# Side-chain edits in a minibinder against an Achromobacter phage-related protein

Target, a phage-related protein from Achromobacter: MWTNKPKLLFWEGSSRKDFKTFPVPVQKRMGMSLYTLQCGCWPDAAKAMKGLGSGVYELADTERGNAYRTAYAMKIDTAIHVLHAFQKKSRSGISTPQSDLDLISRRLKRAMARQNLARSAP

Starting minibinder, 67 residues: QFFLPLVDKYYNEDGTLTLIYMDPEGEIRVVTRPAPGAEDVTAEERAAERESAEEFLAELEAYKAAQ

The predicted pose of the binder on its target:
Amino acid sequence: MWTNKPKLLFWEGSSRKDFKTFPVPVQKRMGMSLYTLQCGCWPDAAKAMKGLGSGVYELADTERGNAYRTAYAMKIDTAIHVLHAFQKKSRSGISTPQSDLDLISRRLKRAMARQNLARSAP
Amino acid sequence: QFFLPLVDKYYNEDGTLTLIYMDPEGEIRVVTRPAPGAEDVTAEERAAERESAEEFLAELEAYKAAQ
Repeated sequence: MWTNKPKLLFWEGSSRKDFKTFPVPVQKRMGMSLYTLQCGCWPDAAKAMKGLGSGVYELADTERGNAYRTAYAMKIDTAIHVLHAFQKKSRSGISTPQSDLDLISRRLKRAMARQNLARSAP
Repeated sequence: QFFLPLVDKYYNEDGTLTLIYMDPEGEIRVVTRPAPGAEDVTAEERAAERESAEEFLAELEAYKAAQ
């Protein structure tokens, strides 16, 4: 029987607005994954991101041949911080573009500096 | 929509952070406090977060009114 309260989830910068531009089926599947994370479980779509330190992950989904990504930070005993939601174009290859990585890194640093306030939210 | 496990927030120009959430009693709380790293938030990001937070607050108010 689970009795834990779901983890808090914060959207950084324009990440929520960007997420809401995804196709509705993508929003629903990724939203379910975010809720799964809040409940302390690991969604199938989540993978660790390299080069950003521990505790940074992305959700991956595909809809009508387009690749969508939502990067988030979740370290031990912290809230979930959604850092960046973006579409990968087919011509961008398999790696995340540097501009998206730079944005994720900047928002990660800000979210971690704020971490104590996130843990204190009732 | 389910708002209880989620909060929203926005940074203010004066370096404070405003948090929005519904407490366990069902009351909407809007709380402002100092926040580290607020200096790094761009004007564009403040605007986007504020827009998102106002939308979230409207959703919370609608949810509460329907109870």

The target site centred on a strand, Leu9 to Trp11, and the following loop, Glu12 to Ser14. Nearby helices presented Met32, Tyr35 and two basic patches, one formed by Arg16, Lys17 and Lys20, the other by Arg106, Arg110 and Arg114. All structures and binding effects described here came from computed complexes and their evaluation, and none was measured.

## 1. Pro5Tyr/Arg33Val

The binder edits Pro5Tyr/Arg33Val were predicted to be advantageous, giving a new running best. Loop residue Pro5 had grazed the target, and Arg33, in the third strand, had rested on target Leu117. Neither replacement made a lasting contact, but the binder shifted, bringing its Leu6 against target Phe10. The local contacts did not explain the gain.

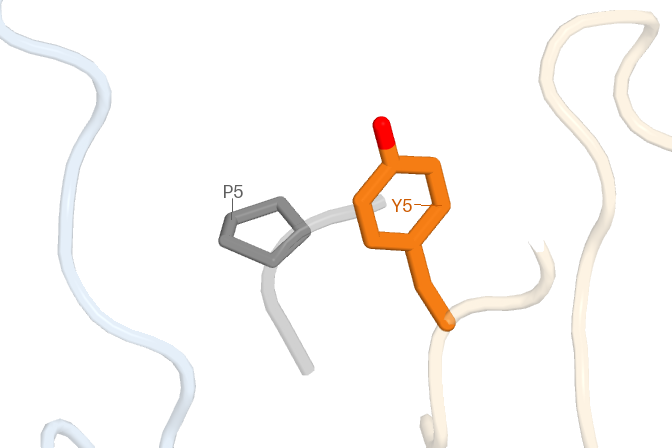
Pro5Tyr, with the old binder overlaid on the new pose, the old side chain gray and the new orange; target residues, blue in close-ups, are too distant to appear. Only one of the repeated predictions is pictured each time, with dashes for its possible hydrogen bonds; the text goes by what most predictions agree on, which may be fewer bonds.

## 2. Lys9Tyr/Val41Asp

The calculation strongly disfavored Lys9Tyr/Val41Asp, and the mutant was dropped. In the binder's first strand, Lys9 had hydrogen-bonded to the backbone of target Trp11 and paired with target Glu12, while loop residue Val41 lay against target Arg110. No reliable complex emerged, so the responsible edit remained unclear.

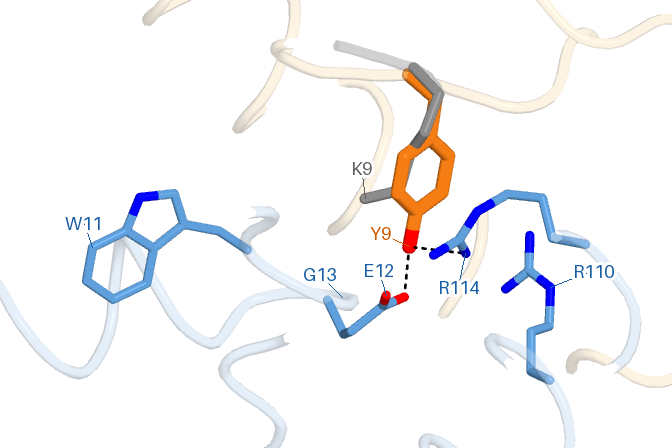
Lys9Tyr beside target Trp11, Glu12, Arg110 and Arg114.

## 3. Leu6Asp/Glu59Asp

Leu6Asp/Glu59Asp was predicted to bind far more tightly and became the running best. Leu6 had touched target Phe10, whereas Asp6 met target Leu9 and hydrogen-bonded to target Trp11. In the binder's helix, Asp59 formed a salt bridge with target Arg16 that Glu59 had lacked. The binder also shifted, its Tyr5 and Val7 gaining backbone hydrogen bonds to target Leu9. This strand pairing probably contributed, although neither edit could be credited alone.

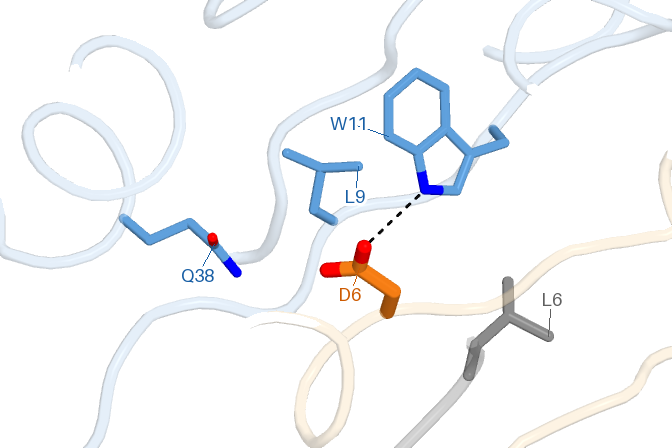
Leu6Asp near target Leu9, Trp11 and Gln38, with the old binder overlaid on the new pose.

## 4. Glu45Val/Phe56Ile

Glu45Val/Phe56Ile was predicted to be severely damaging and was discarded. From the binder's helix, Glu45 had paired with target Arg106, and Phe56 had lain against target Arg16. The mutant could not be placed reliably. Carboxylates and aromatic rings both suit arginine, so either aliphatic replacement could have been costly.

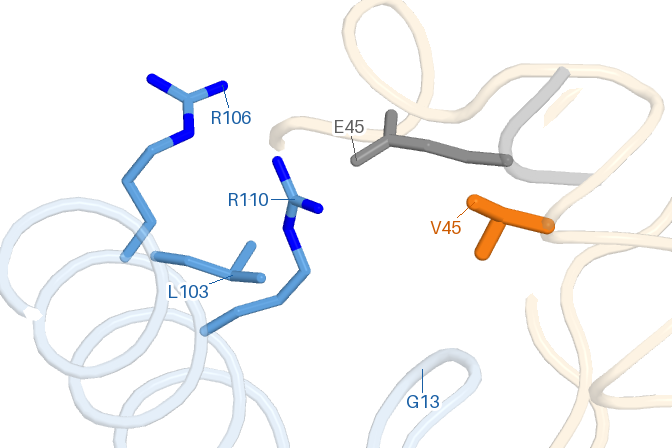
Glu45Val near target Gly13, Leu103, Arg106 and Arg110.

## 5. Phe2Leu/Asp8Glu

With Phe2Leu/Asp8Glu, the design was predicted to bind more weakly, and the running best stood. Loop residue Phe2 had covered target Met32 and Tyr35, but Leu2 reached only the tyrosine. In the first strand, Glu8 retained the contact with target Arg16 and added target Trp11. Reduced hydrophobic coverage was a plausible cause.

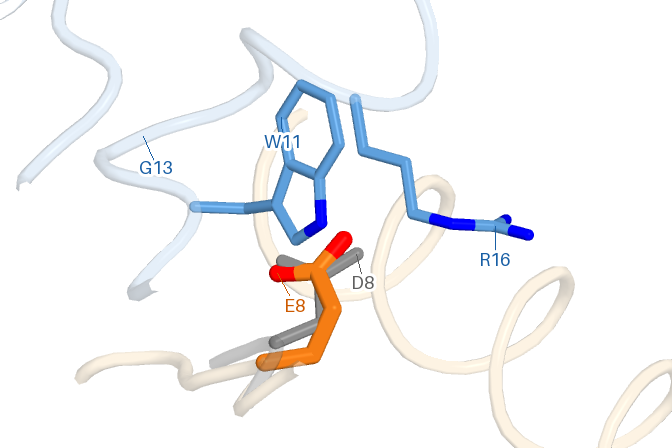
Asp8Glu beside target Trp11, Gly13 and Arg16.

## 6. Val7Tyr/Ser52Asp

Val7Tyr/Ser52Asp was heavily disfavored by the calculation and set aside. Tyr7 preserved valine's strand pairing and contact with target Phe10, adding target Leu8. In the helix, Asp52 kept serine's hold on target Lys17 and also reached target Ser14 and the Arg16 backbone. However, binder Asp6, Asp8 and Pro36 lost packing, suggesting that local gains came at the expense of the wider fit.

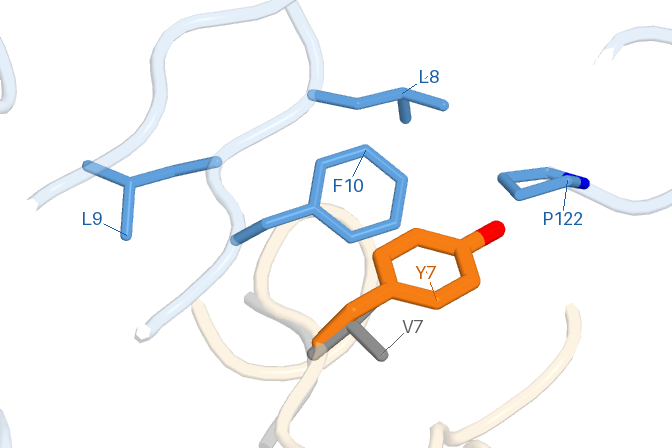
Val7Tyr near target Leu8, Leu9 and Phe10.

## 7. Asp6Tyr/Gly37Gln

Weaker binding was predicted for Asp6Tyr/Gly37Gln, which was not kept. Tyr6 exchanged aspartate's partners, target Leu9 and Trp11, for target Phe10, Arg114 and Ala118. Loop residue Gln37 leaned on target Arg110, which glycine had only brushed. The binder moved and lost its backbone bonds to target Leu9, probably the main cost.

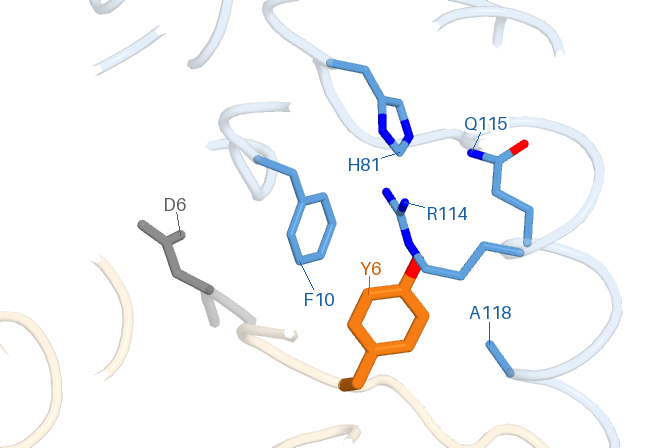
Asp6Tyr near target Phe10, Arg114 and Ala118, with the old binder overlaid on the new pose.

## 8. Val7Ile/Glu49His

Val7Ile/Glu49His was predicted to be highly damaging and was rejected. Val7 had paired with the backbone of target Leu9 and Trp11, and helix residue Glu49 had rested on target Gly13. Without a dependable model of the mutant, crowding at the strand could not be distinguished from loss of the glutamate.

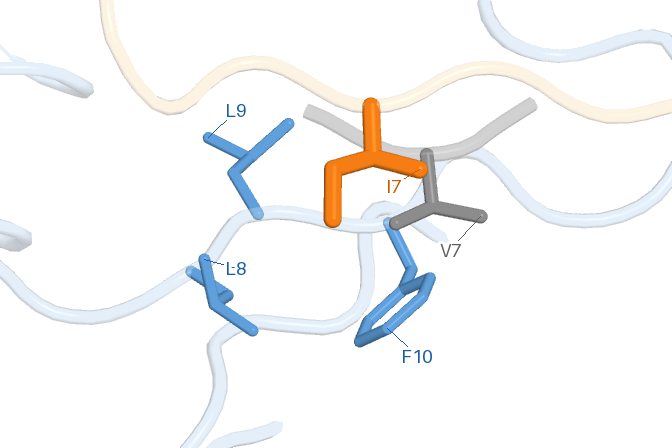
Val7Ile alongside target Leu8, Leu9 and Phe10.

## 9. Lys9Leu/Val41Trp

Lys9Leu/Val41Trp was predicted to be tolerated, without displacing the running best. The binder's new Leu9 gave up lysine's bonds to target Trp11 and Glu12, but also removed a positive charge beside target Arg114. Trp41 spread beyond valine's partner, target Arg110, to target Leu103, Arg106 and Arg107. Gains and losses may have cancelled.

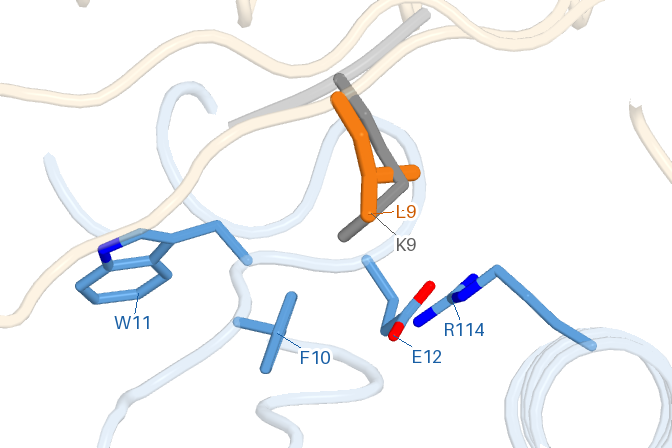
Lys9Leu near target Phe10, Trp11, Glu12 and Arg114.

## 10. Pro36Ile/Phe56Asn

Much weaker binding was predicted for Pro36Ile/Phe56Asn, so neither edit was retained. Loop residue Pro36 had sat against target Ala113 and Leu117, and Phe56 against target Arg16. No trustworthy arrangement was found. As in mutant 4, losing the aromatic ring may have mattered, although losing proline's rigidity was also a possible cause.

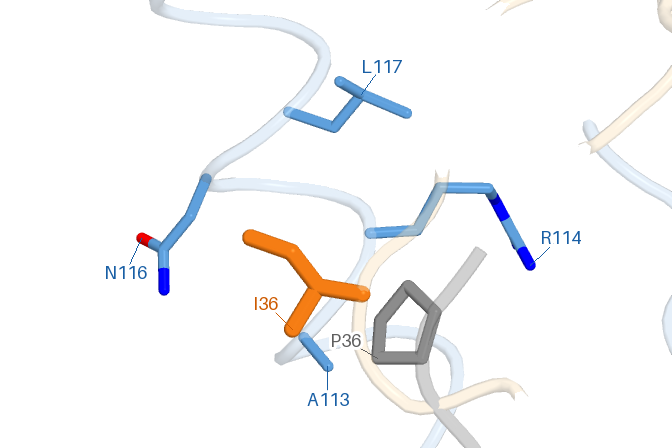
Pro36Ile beside target Ala113, Arg114, Asn116 and Leu117.

## 11. Lys9Arg/Glu49Asp

The calculation disfavored Lys9Arg/Glu49Asp, leaving the running best in place. Arg9 kept the bonds to target Trp11 and Glu12 but no longer lay against target Phe10 and Arg114. Asp49 stayed on target Gly13 and added a hydrogen bond to the target Ser14 backbone. Binder Asp6, Tyr11 and Pro36 lost packing, suggesting that conserving charge did not conserve fit.

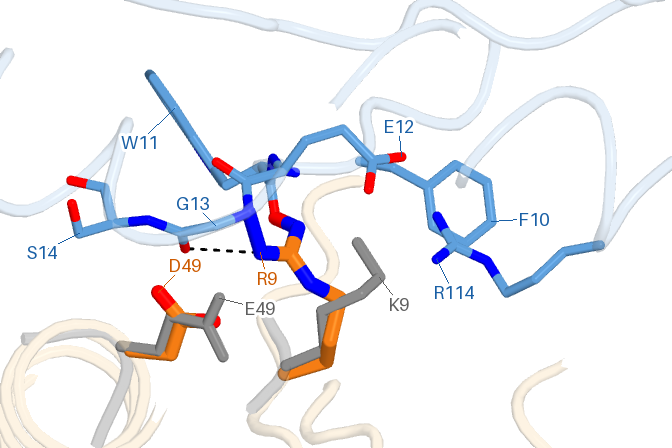
Lys9Arg/Glu49Asp with target Phe10 through Ser14 and Arg114.

## 12. Lys9Pro/Leu19Ser

Lys9Pro/Leu19Ser left predicted binding essentially unchanged and was not adopted. Pro9 only skimmed target Trp11 to Gly13, and position 19, in the second strand, made no persistent contact before or after. Lysine's bonds thus appeared dispensable, perhaps because repulsion from target Arg114 had offset them.

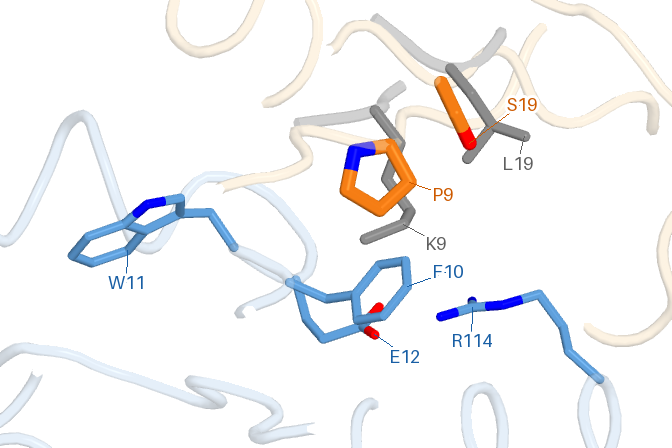
Lys9Pro/Leu19Ser with target Phe10, Trp11, Glu12 and Arg114.

## 13. Val7Leu/Glu49Asn

Val7Leu/Glu49Asn was predicted to bind far more weakly and was discarded. Val7 had lain on target Phe10 and Glu49 on target Gly13, but the mutant yielded no credible complex. Together with mutants 6 and 8, this suggested that larger residues suited position 7 poorly, although each had come with another edit.

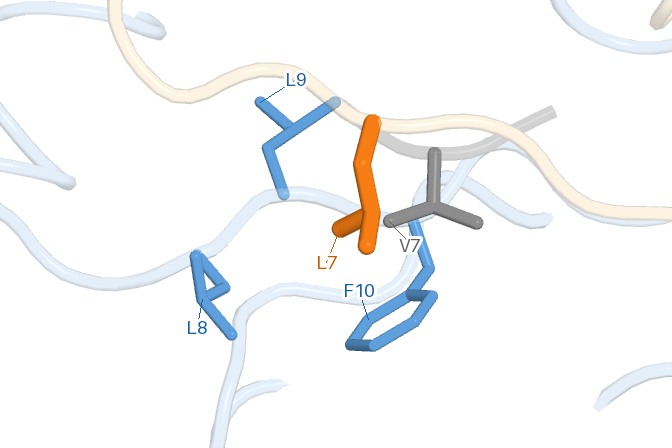
Val7Leu alongside target Leu8, Leu9 and Phe10.

## 14. Phe2Leu/Glu51Trp

Phe2Leu/Glu51Trp was predicted to be very damaging and went no further. Leu2 lost phenylalanine's contact with target Met32 and merely grazed target Tyr35. In the helix, Trp51 lay against target Arg16, whereas glutamate had met target Lys17. Both poorer hydrophobic coverage and removal of an acid near this basic patch may have contributed.

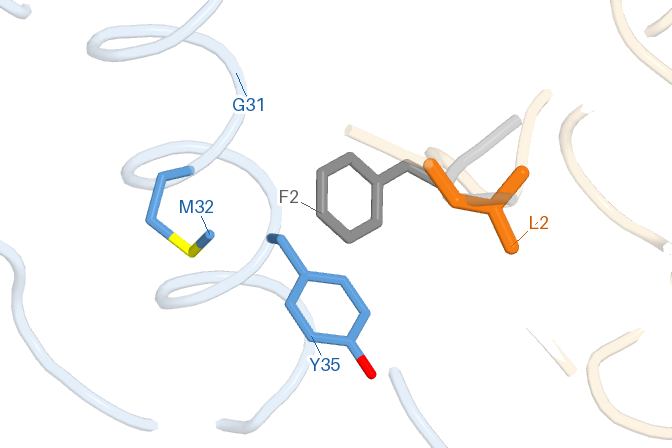
Phe2Leu near target Gly31, Met32 and Tyr35.

## 15. Gly37Gln/Glu55Trp

The calculation was indifferent to Gly37Gln/Glu55Trp, and the running best stood. Both original residues had made only glancing contact. Gln37 now touched target Ala113, and Trp55, in the helix, lay along target Lys17 and Lys20, while binder Tyr11 left target Arg110. The added peripheral packing apparently brought no net benefit.

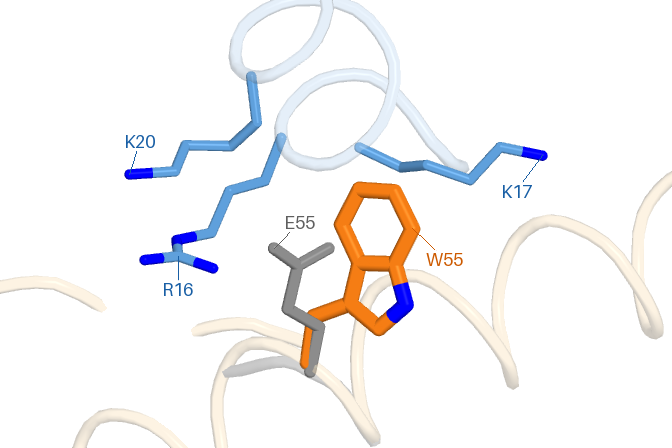
Glu55Trp beside target Arg16, Lys17 and Lys20.

## 16. Tyr5Phe/Lys9Phe

Tyr5Phe/Lys9Phe was predicted to be tolerated but was not carried forward. Phe5 kept the contact with target Pro6 and the backbone bond to target Leu9, suggesting that the hydroxyl was unnecessary. Phe9 rested against target Phe10, Glu12 and Arg114 without lysine's polar bonds, again pointing to a permissive position.

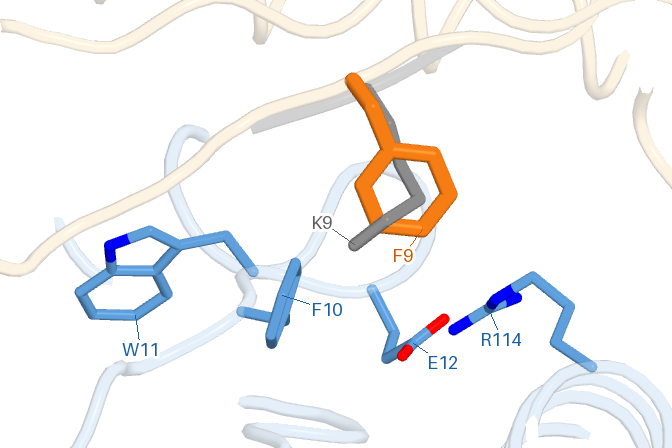
Lys9Phe near target Phe10, Trp11, Glu12 and Arg114.

## 17. Phe2Ile/Asp6Pro

Phe2Ile/Asp6Pro was strongly disfavored by the calculation and rejected. The edits removed the ring covering target Met32 and Tyr35 and the carboxylate beside target Trp11, and no reliable complex resulted. Proline often distorts strands and may also have disturbed the neighbouring backbone pairing.

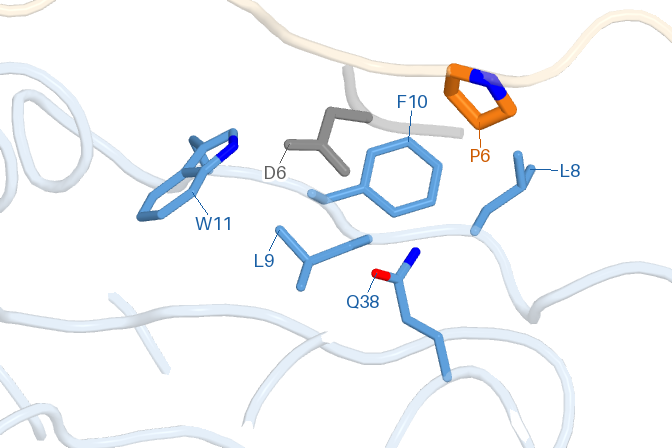
Asp6Pro near target Leu8 through Trp11 and Gln38, with the mutant overlaid on the earlier design's pose.

## What the target wants from a binder

The best design overall was mutant 3, which carried Pro5Tyr/Leu6Asp/Arg33Val/Glu59Asp and was predicted to bind far more tightly than the start.

Final sequence: QFFLYDVDKYYNEDGTLTLIYMDPEGEIRVVTVPAPGAEDVTAEERAAERESAEEFLADLEAYKAAQ

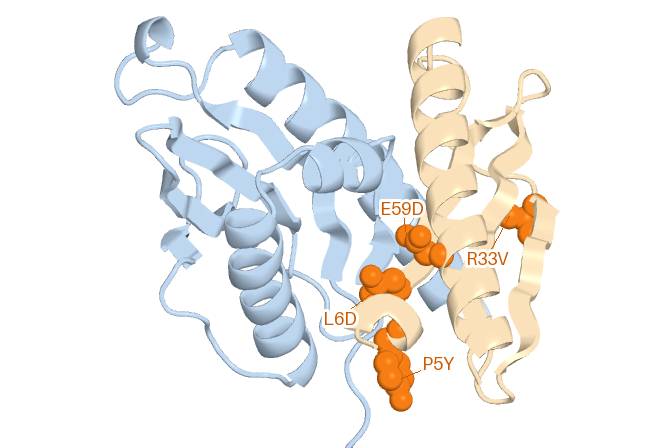
The final complex, with the target pale blue, the binder pale orange and side chains that differ from the start as orange spheres.

The predictions favored a binder whose residues 5 and 7 paired, backbone to backbone, with target Leu9 and Trp11. Along this edge they accepted tyrosine or phenylalanine at position 5 and preferred a short hydrogen-bonding aspartate at 6 and a compact valine at 7. Around it, they favored aromatic Phe2 over target Met32 and Tyr35, Phe56 against target Arg16, and Pro36 on target Ala113 and Leu117. Binder acids complemented the basic patches, Glu45 meeting target Arg106 and Asp59 meeting target Arg16.

The disfavored mutants argued against enlarging binder position 7, placing tyrosine or proline at 6, removing the rings at 2 and 56, or replacing Glu45, Glu49 or Glu51. Because edits came in pairs, these assignments remained inferences. Position 9 accepted several nonpolar residues, and mutants with tryptophan at 41 or 55 gained nothing overall. The predictions thus favored preserving the strand pairing and its aromatic and acidic supports over adding bulk at the rim.